Mutating a minibinder against SsrA-binding protein

The starting design was a helical minibinder of 85 residues that rested its third and fourth helices against the strands and loops of SsrA-binding protein from the Parcubacteria group. All structures and outcomes described here were computed, and none was measured.

Target sequence: MPVIMENKQARWRYHIIETWEAGIVLSGQEVKSLKTGHGDIRNAYISVRPVARPGKRRQRFEALLINAHIPPYAKAGPLPSYDPLRPRWLLFHGRELMALVGKMQMAGLTLVPLRVYTLNRRLKILVGLARGKSAVDKRATIRRREVERELRRHVLQRKR

Starting design: MEERELAAEFIAELERATNPREARRVFRRFIRRFRRKASSALAEELVERLRNVFDYYPELDADDFDIVTVIFKREAAQYLRQLSQ

Folding the sequences together gives this model.
Amino acid sequence: MPVIMENKQARWRYHIIETWEAGIVLSGQEVKSLKTGHGDIRNAYISVRPVARPGKRRQRFEALLINAHIPPYAKAGPLPSYDPLRPRWLLFHGRELMALVGKMQMAGLTLVPLRVYTLNRRLKILVGLARGKSAVDKRATIRRREVERELRRHVLQRKR
Amino acid sequence: MEERELAAEFIAELERATNPREARRVFRRFIRRFRRKASSALAEELVERLRNVFDYYPELDADDFDIVTVIFKREAAQYLRQLSQ
């Protein structure tokens, strides 16, 4: 089975517009740990931030997987400096991340982690370009209440 | 400690690299020298993470060059901080 971790909550929290494959930077012990089935991305999120590029024309971005839990692999020996929740780089080819950032800004979308899997003996992560539920749901709820109030008022006025 | 010096040298060489070919050369030289001198779990994890990045971009182009060198520098700098703990 190629799937290592899945964020099943994502389907309940977001409307997924499209999906993209990325690399994820892991150490060998993290890969071994994930293959034991004890990794957790249910509360993980993706941070996209501009990269400081002194003297450079074009803006570049970094993408980090935050709050993904990967326990230390027991057979790796002591790892005194290992943080199971450390941020992990996400890798995109070419200008992919720039294109994704543009779509996120223009359409009010966010990147969410969907699942980690094996492809060609490498670990990959599927990310979704999605509408965030916390901000979008609050705005949609307010707008829906306003539309409902306006429609109700209109109906009552017509029946008078 | 020679591993500390190698990591600091790596950061400095990456700062001076102006194109993908130079960055690849700097990376390969660092990995070869670093692996001979450093064998702790911390050092092995650094090598594995840097190798993972390097292998993701087999044709390192100009669009990827800047972010890859940023990643390499930050990982090496984090390693140096961990050595101080």
């Amino acid at each position: 089975m190629p799937v290592i971790m899945e964020n099943k909550q994502a389907r309940w929290r977001y409307h997924i517009i499209e999906t993209w494959e990325a690399g994820i930077v892991l150490s060998g012990q993290e890969v071994k740990s994930l293959k034991t089935g004890h990794g957790d991305i249910r509360n993980a999120y993706i941070s996209v931030r501009p990269v400081a590029r002194p003297g450079k024309r074009r803006q570049r971005f970094e993408a980090l997987l935050i709050n993904a839990h990967i326990p230390p692999y027991a057979k790796a020996g002591p790892l005194p400096s290992y943080d199971p929740l450390r941020p992990r780089w996400l890798l995109f080819h070419g200008r992919e991340l720039m294109a994704l950032v543009g779509k996120m800004q223009m359409a009010g979308l966010t990147l969410v982690p969907l699942r980690v899997y094996t492809l060609n003996r490498r670990l990959k992560i599927l990310v979704g370009l999605a509408r965030g539920k916390s901000a979008v749901d609050k705005r949609a709820t307010i707008r829906r209440r306003e539309v409902e109030r306006e429609l109700r008022r209109h109906v009552l006025q017509r029946k008078r | 400690m020679e591993e500390r010096e190698l990591a600091a040298e790596f950061i400095a060489e990456l700062e001076r690299a102006t194109n993908p070919r130079e960055a690849r050369r700097v990376f390969r030289r660092f990995i070869r020298r670093f692996r001979r001198k450093a064998s702790s779990a911390l050092a092995e994890e650094l090598v594995e993470r840097l190798r993972n990045v390097f292998d993701y971009y087999p044709e390192l182009d100009a669009d990827d060059f800047d972010i890859v060198t940023v990643i390499f520098k930050r990982e090496a700098a984090q390693y140096l901080r961990q050595l101080s703990q």

On binder helix 3, R49 and V53 lay against target V25, while Y56 touched target G23, L91, F92 and H93. In the following loop, Y57 hydrogen bonded to the backbone of target F92. On helix 4, D63 and D66 paired with target arginines, V70 touched target V51, and I71, R74 and E75 gathered around target W89. This design was the first baseline.

The first design combined R49->E and Y56->P, and predicted affinity decreased sharply. R49 had touched target V25 and S27, and Y56 had hydrogen bonded to the backbone of target L91. The mutant could not be placed reliably, so its contacts were unknown. Proline removes the ring and tends to disrupt helices, a plausible cause, though the charge reversal may have contributed.

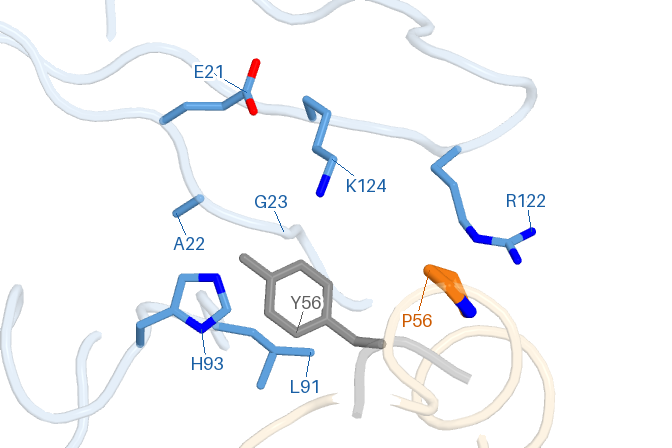
Y56->P near target G23, L91 and H93, with the old side chain gray, the new one orange and target residues blue. The close-ups each come from a single predicted structure, whose polar contacts are dashed; the description keeps to bonds found in a majority of the models.

Y56->R alone was strongly disfavored by the calculation. Again, no dependable binding arrangement emerged. A flexible, charged side chain was probably a poor substitute for a flat ring lying over target G23 and L91.

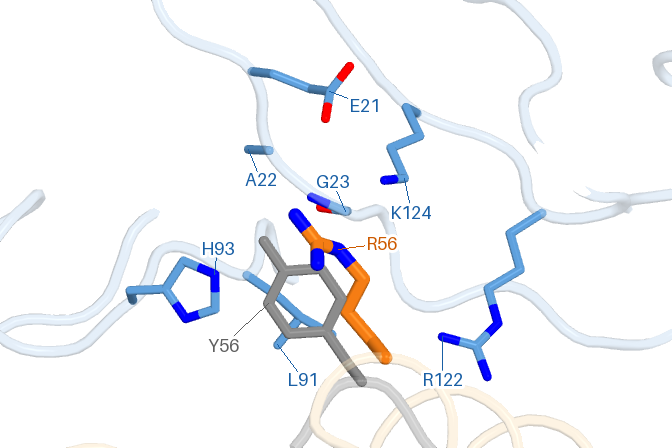
Y56->R beside target G23, L91, H93 and K124.

Pairing V53->L with Y56->T gave a large predicted loss. V53 had fitted against target V25 and L91, but the mutant's position on the target was uncertain. Threonine may have been too short to replace the ring, and leucine may have crowded the valine's site.

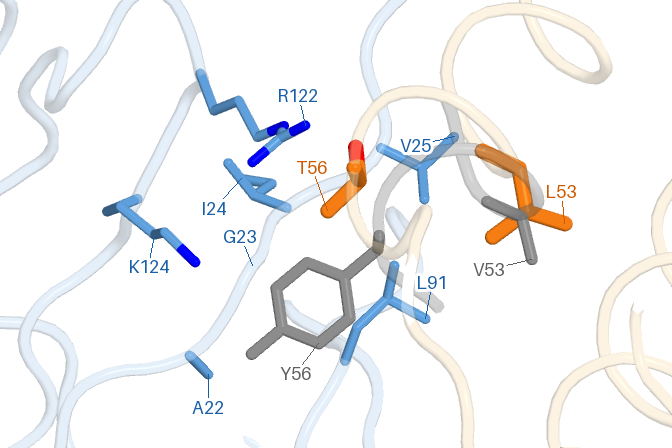
Y56->T and V53->L with target G23, V25 and L91.

With V70->H, computed binding went up. Valine had touched only target V51. Histidine kept that contact, reached target W89 and hydrogen bonded to target E62. A ring with polar nitrogens seemed to suit a site where nonpolar side chains adjoin an acid. This design became the baseline.

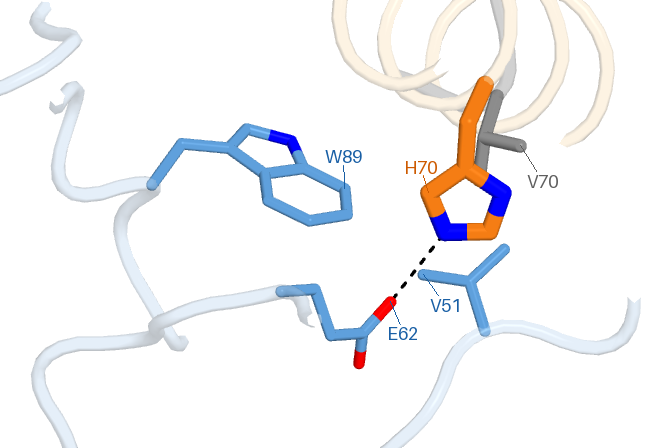
V70->H among target V51, E62 and W89.

D66->E left predicted affinity about the same. Both acids formed salt bridges with target R53, K56 and R60. Close packing against target R53 was lost, while binder D55 gained a backbone hydrogen bond to target R122. Charge appeared to matter more than length here, and the baseline kept D66.

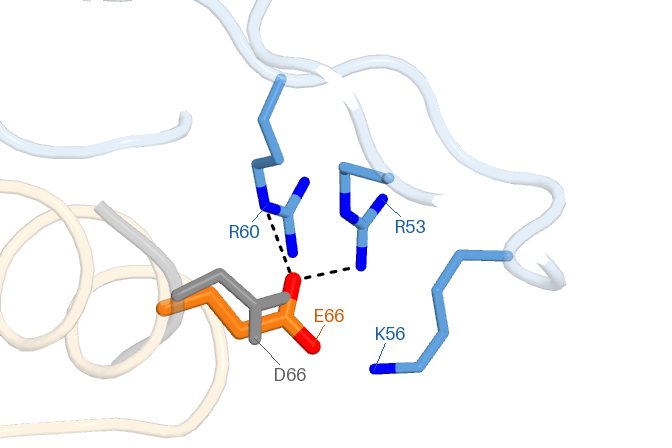
D66->E facing target R53, K56 and R60.

Y56->F together with Q78->Y brought a predicted gain. Phenylalanine gave up the hydrogen bond to the backbone of target L91, but stayed against target G23, L91 and F92 and also touched H93. Q78 had made no lasting contact, whereas tyrosine leaned on target R86. Binder R49 and E75 gained salt bridges to target E30 and R86, respectively, although some packing was lost elsewhere. Either ring could have supplied the benefit, and both entered the baseline.

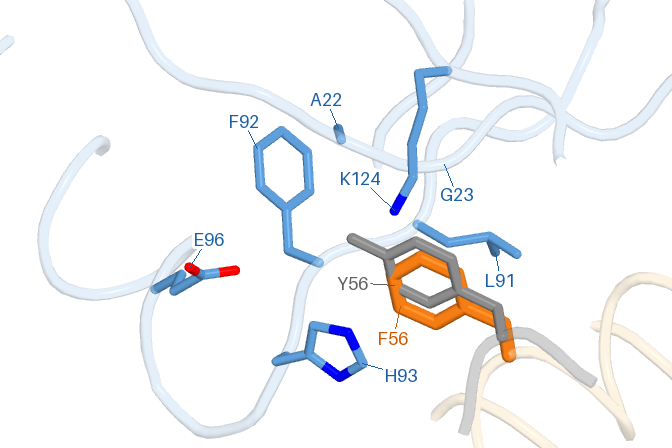
Y56->F against target G23, L91, F92 and H93.

The next design carried Y57->L and D66->W, and computed binding fell steeply. Leucine lost the tyrosine's packing against target L91 and F92, along with its hydrogen bond to the F92 backbone. Tryptophan spread across target V51, R53 and R60 but could not keep the salt bridge to R53. Either loss could have outweighed the added surface, and neither mutation was kept.

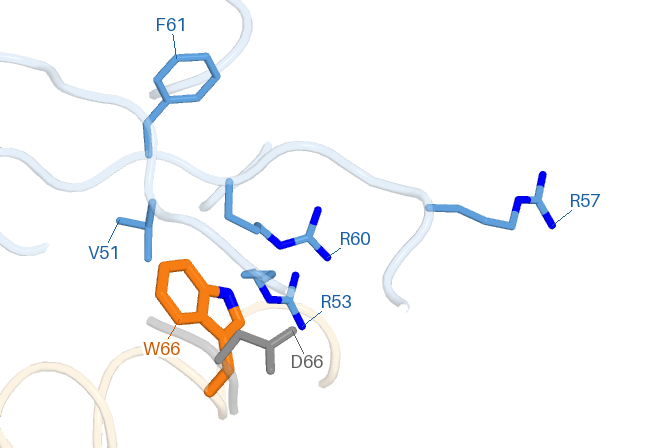
D66->W near target V51, R53 and R60.

The calculation disfavored A41->G combined with E45->H. Glycine lost the alanine's faint contact with target L79. Histidine lay against target S27 and Q29 but lacked the glutamate's hydrogen bond to Q29. That missing bond, or glycine's tendency to loosen a helix, may explain the decline.

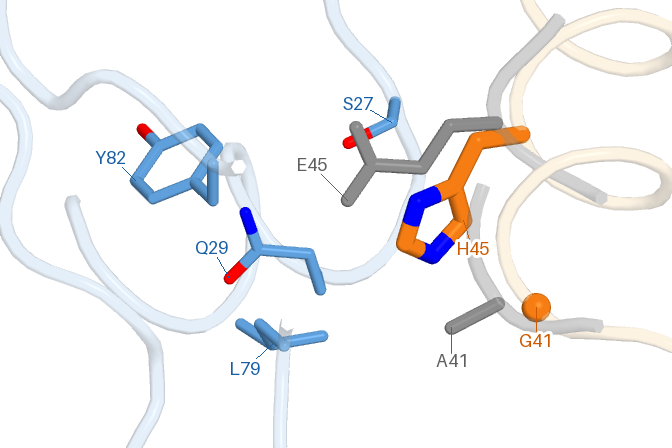
E45->H and A41->G with target S27, Q29 and L79.

For E48->T with R49->H, the predicted loss was large. Threonine touched target S27 but dropped the hydrogen bond from E48 to the backbone of target G28. Histidine rested on target V25 and S27, without the arginine's salt bridge to target E30 or its contact with target R86. The shorter side chains seemed unable to reach these polar partners.

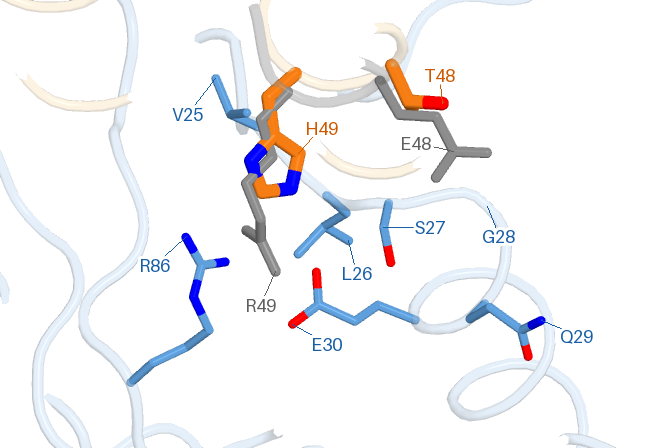
R49->H and E48->T along target V25, S27, G28 and E30.

Predicted affinity also decreased greatly with H70->D and Y78->H. Aspartate formed a salt bridge with target R60, but abandoned target V51 and W89 and put a negative charge beside target E62, formerly a hydrogen bond partner. H78 lost the tyrosine's contact with target R86. Repulsion and lost packing at position 70 were a likely cause, though that mutation was not tested alone.

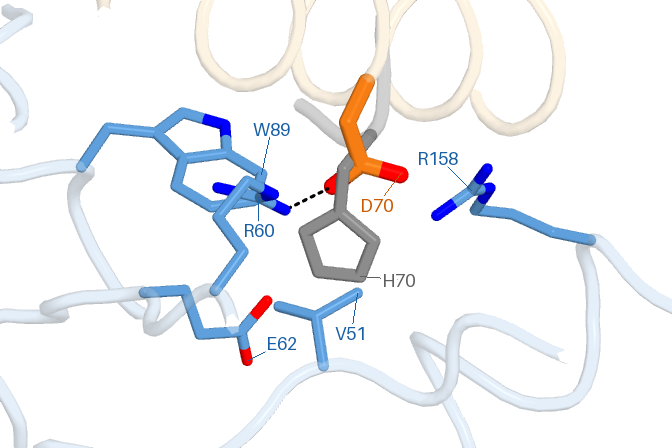
H70->D among target V51, R60, E62 and W89.

A design with F65->R and I67->Y was heavily disfavored. Neither residue at position 65 made a steady contact with the target. Isoleucine had touched target E62, and tyrosine added target R60, W89 and a hydrogen bond to the backbone of target L90. These richer contacts did not explain the result. The tyrosine may have strained the fit, or losing F65 may have weakened the binder's own fold.

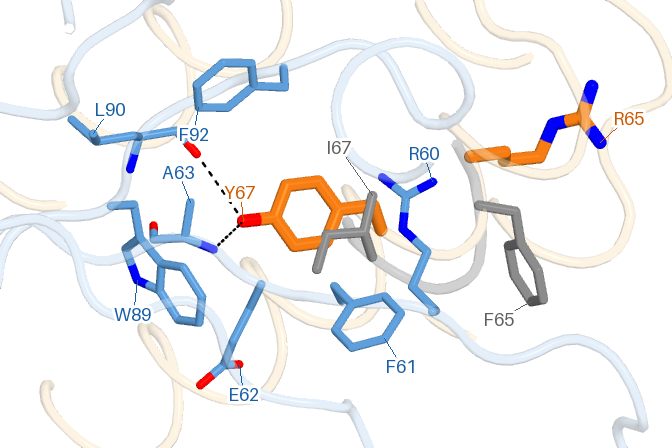
I67->Y and F65->R near target R60, E62, W89 and L90.

F56->A plus I67->L sent computed binding far down. Alanine kept only target L91, giving up G23, F92 and H93. Leucine merely grazed target F61, E62 and F92, where isoleucine had sat against E62. The result fitted a need for a ring at position 56, although looser packing at position 67 could have shared the blame.

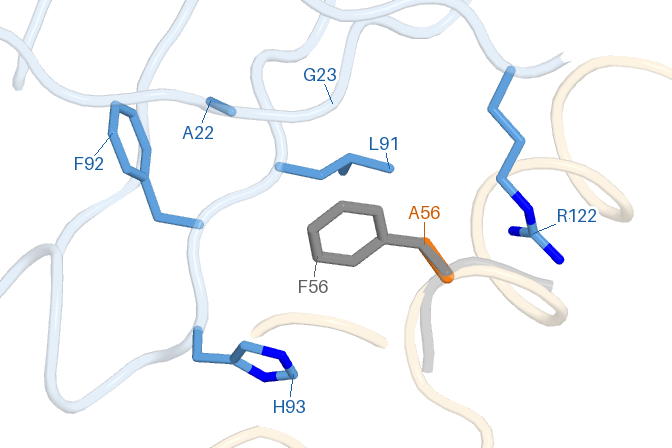
F56->A beside target G23, L91, F92 and H93.

R16->A with the reversal Y78->Q made essentially no difference to predicted affinity. Position 16 had no steady target contact before or after. Glutamine lost touch with target R86, and the salt bridges from binder R49 and E75 disappeared. Those contacts therefore seemed dispensable, which pointed indirectly to F56 as the source of the earlier gain. The baseline retained R16 and Y78.

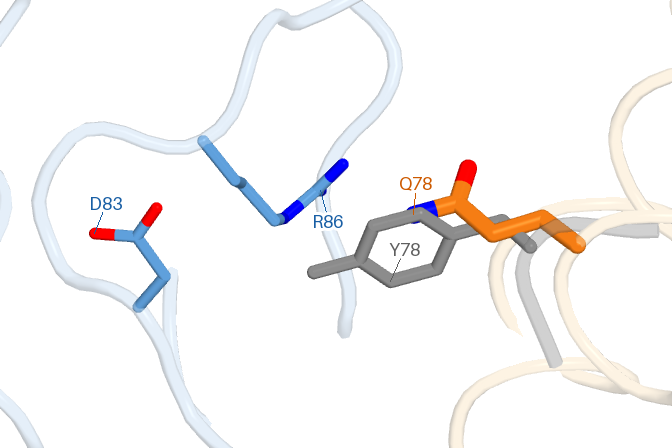
Y78->Q next to target D83 and R86.

A23->L and N52->V together were favored by the calculation. Position 23, on helix 2, made no steady target contact in either form. N52 had hydrogen bonded to the backbone of target L26, whereas valine packed against target V25. Binder R49 regained contact with target S27, while the R49 and E75 salt bridges were lost. Nonpolar packing at position 52 may have helped, as may leucine within the binder's fold. Both mutations joined the baseline.

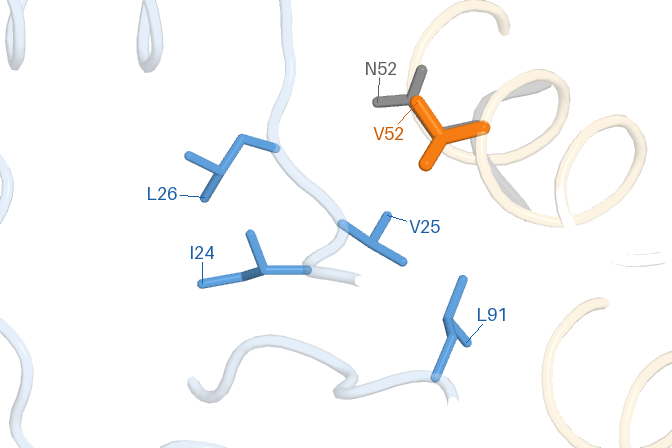
N52->V with target I24, V25, L26 and L91.

When R49->E was tried alone, predicted affinity decreased. Arginine had sat near the like charge of target R86, and glutamate turned that encounter into a salt bridge. It kept target V25 but lost S27. Binder V53 also shifted its contact from target V25 to L91, and binder I67 left target E62. The new charge pair apparently did not repay the disturbed packing, so R49 stayed.

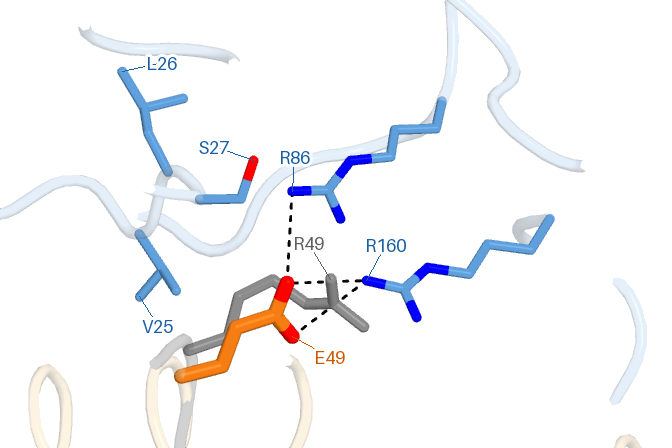
R49->E near target V25, S27 and R86.

The best design overall carried A23->L, N52->V, Y56->F, V70->H and Q78->Y. It showed a large predicted gain over the start, and its interface was modelled with confidence.

Final design: MEERELAAEFIAELERATNPRELRRVFRRFIRRFRRKASSALAEELVERLRVVFDFYPELDADDFDIVTHIFKREAAYYLRQLSQ

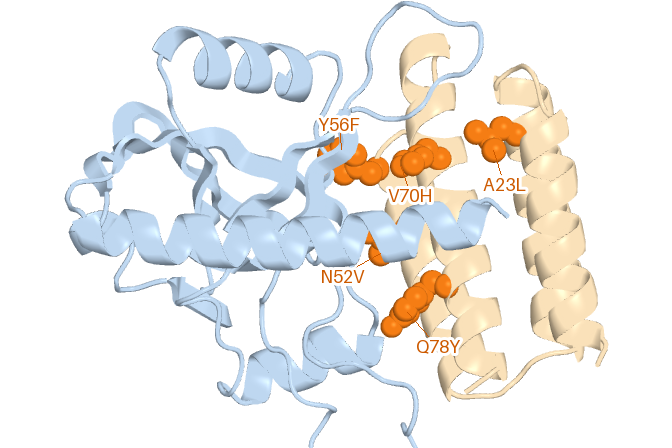
The whole final complex, with the target pale blue, the binder pale orange and the side chains that differ from the start as orange spheres.

Against this target, the predictions favored an aromatic ring at binder position 56, over target G23, L91, F92 and H93, with no apparent need for a hydroxyl. At position 70 they favored histidine, which could pack against target V51 and W89 while bonding to E62. Arginine was preferred to glutamate at position 49, and either acid served at position 66, facing target R53. The best design also had valines at 52 and 53 against target V25, backbone hydrogen bonds to the target from E48 and Y57, and isoleucine at 67, though the evidence for these came from paired mutations. The predictions disfavored designs that removed the ring at 56 or 57, shortened the polar side chains on helix 3 facing target G28 to E30, or placed an acid at 70 beside target E62. An extra salt bridge or a bulkier side chain was no guarantee of a predicted gain.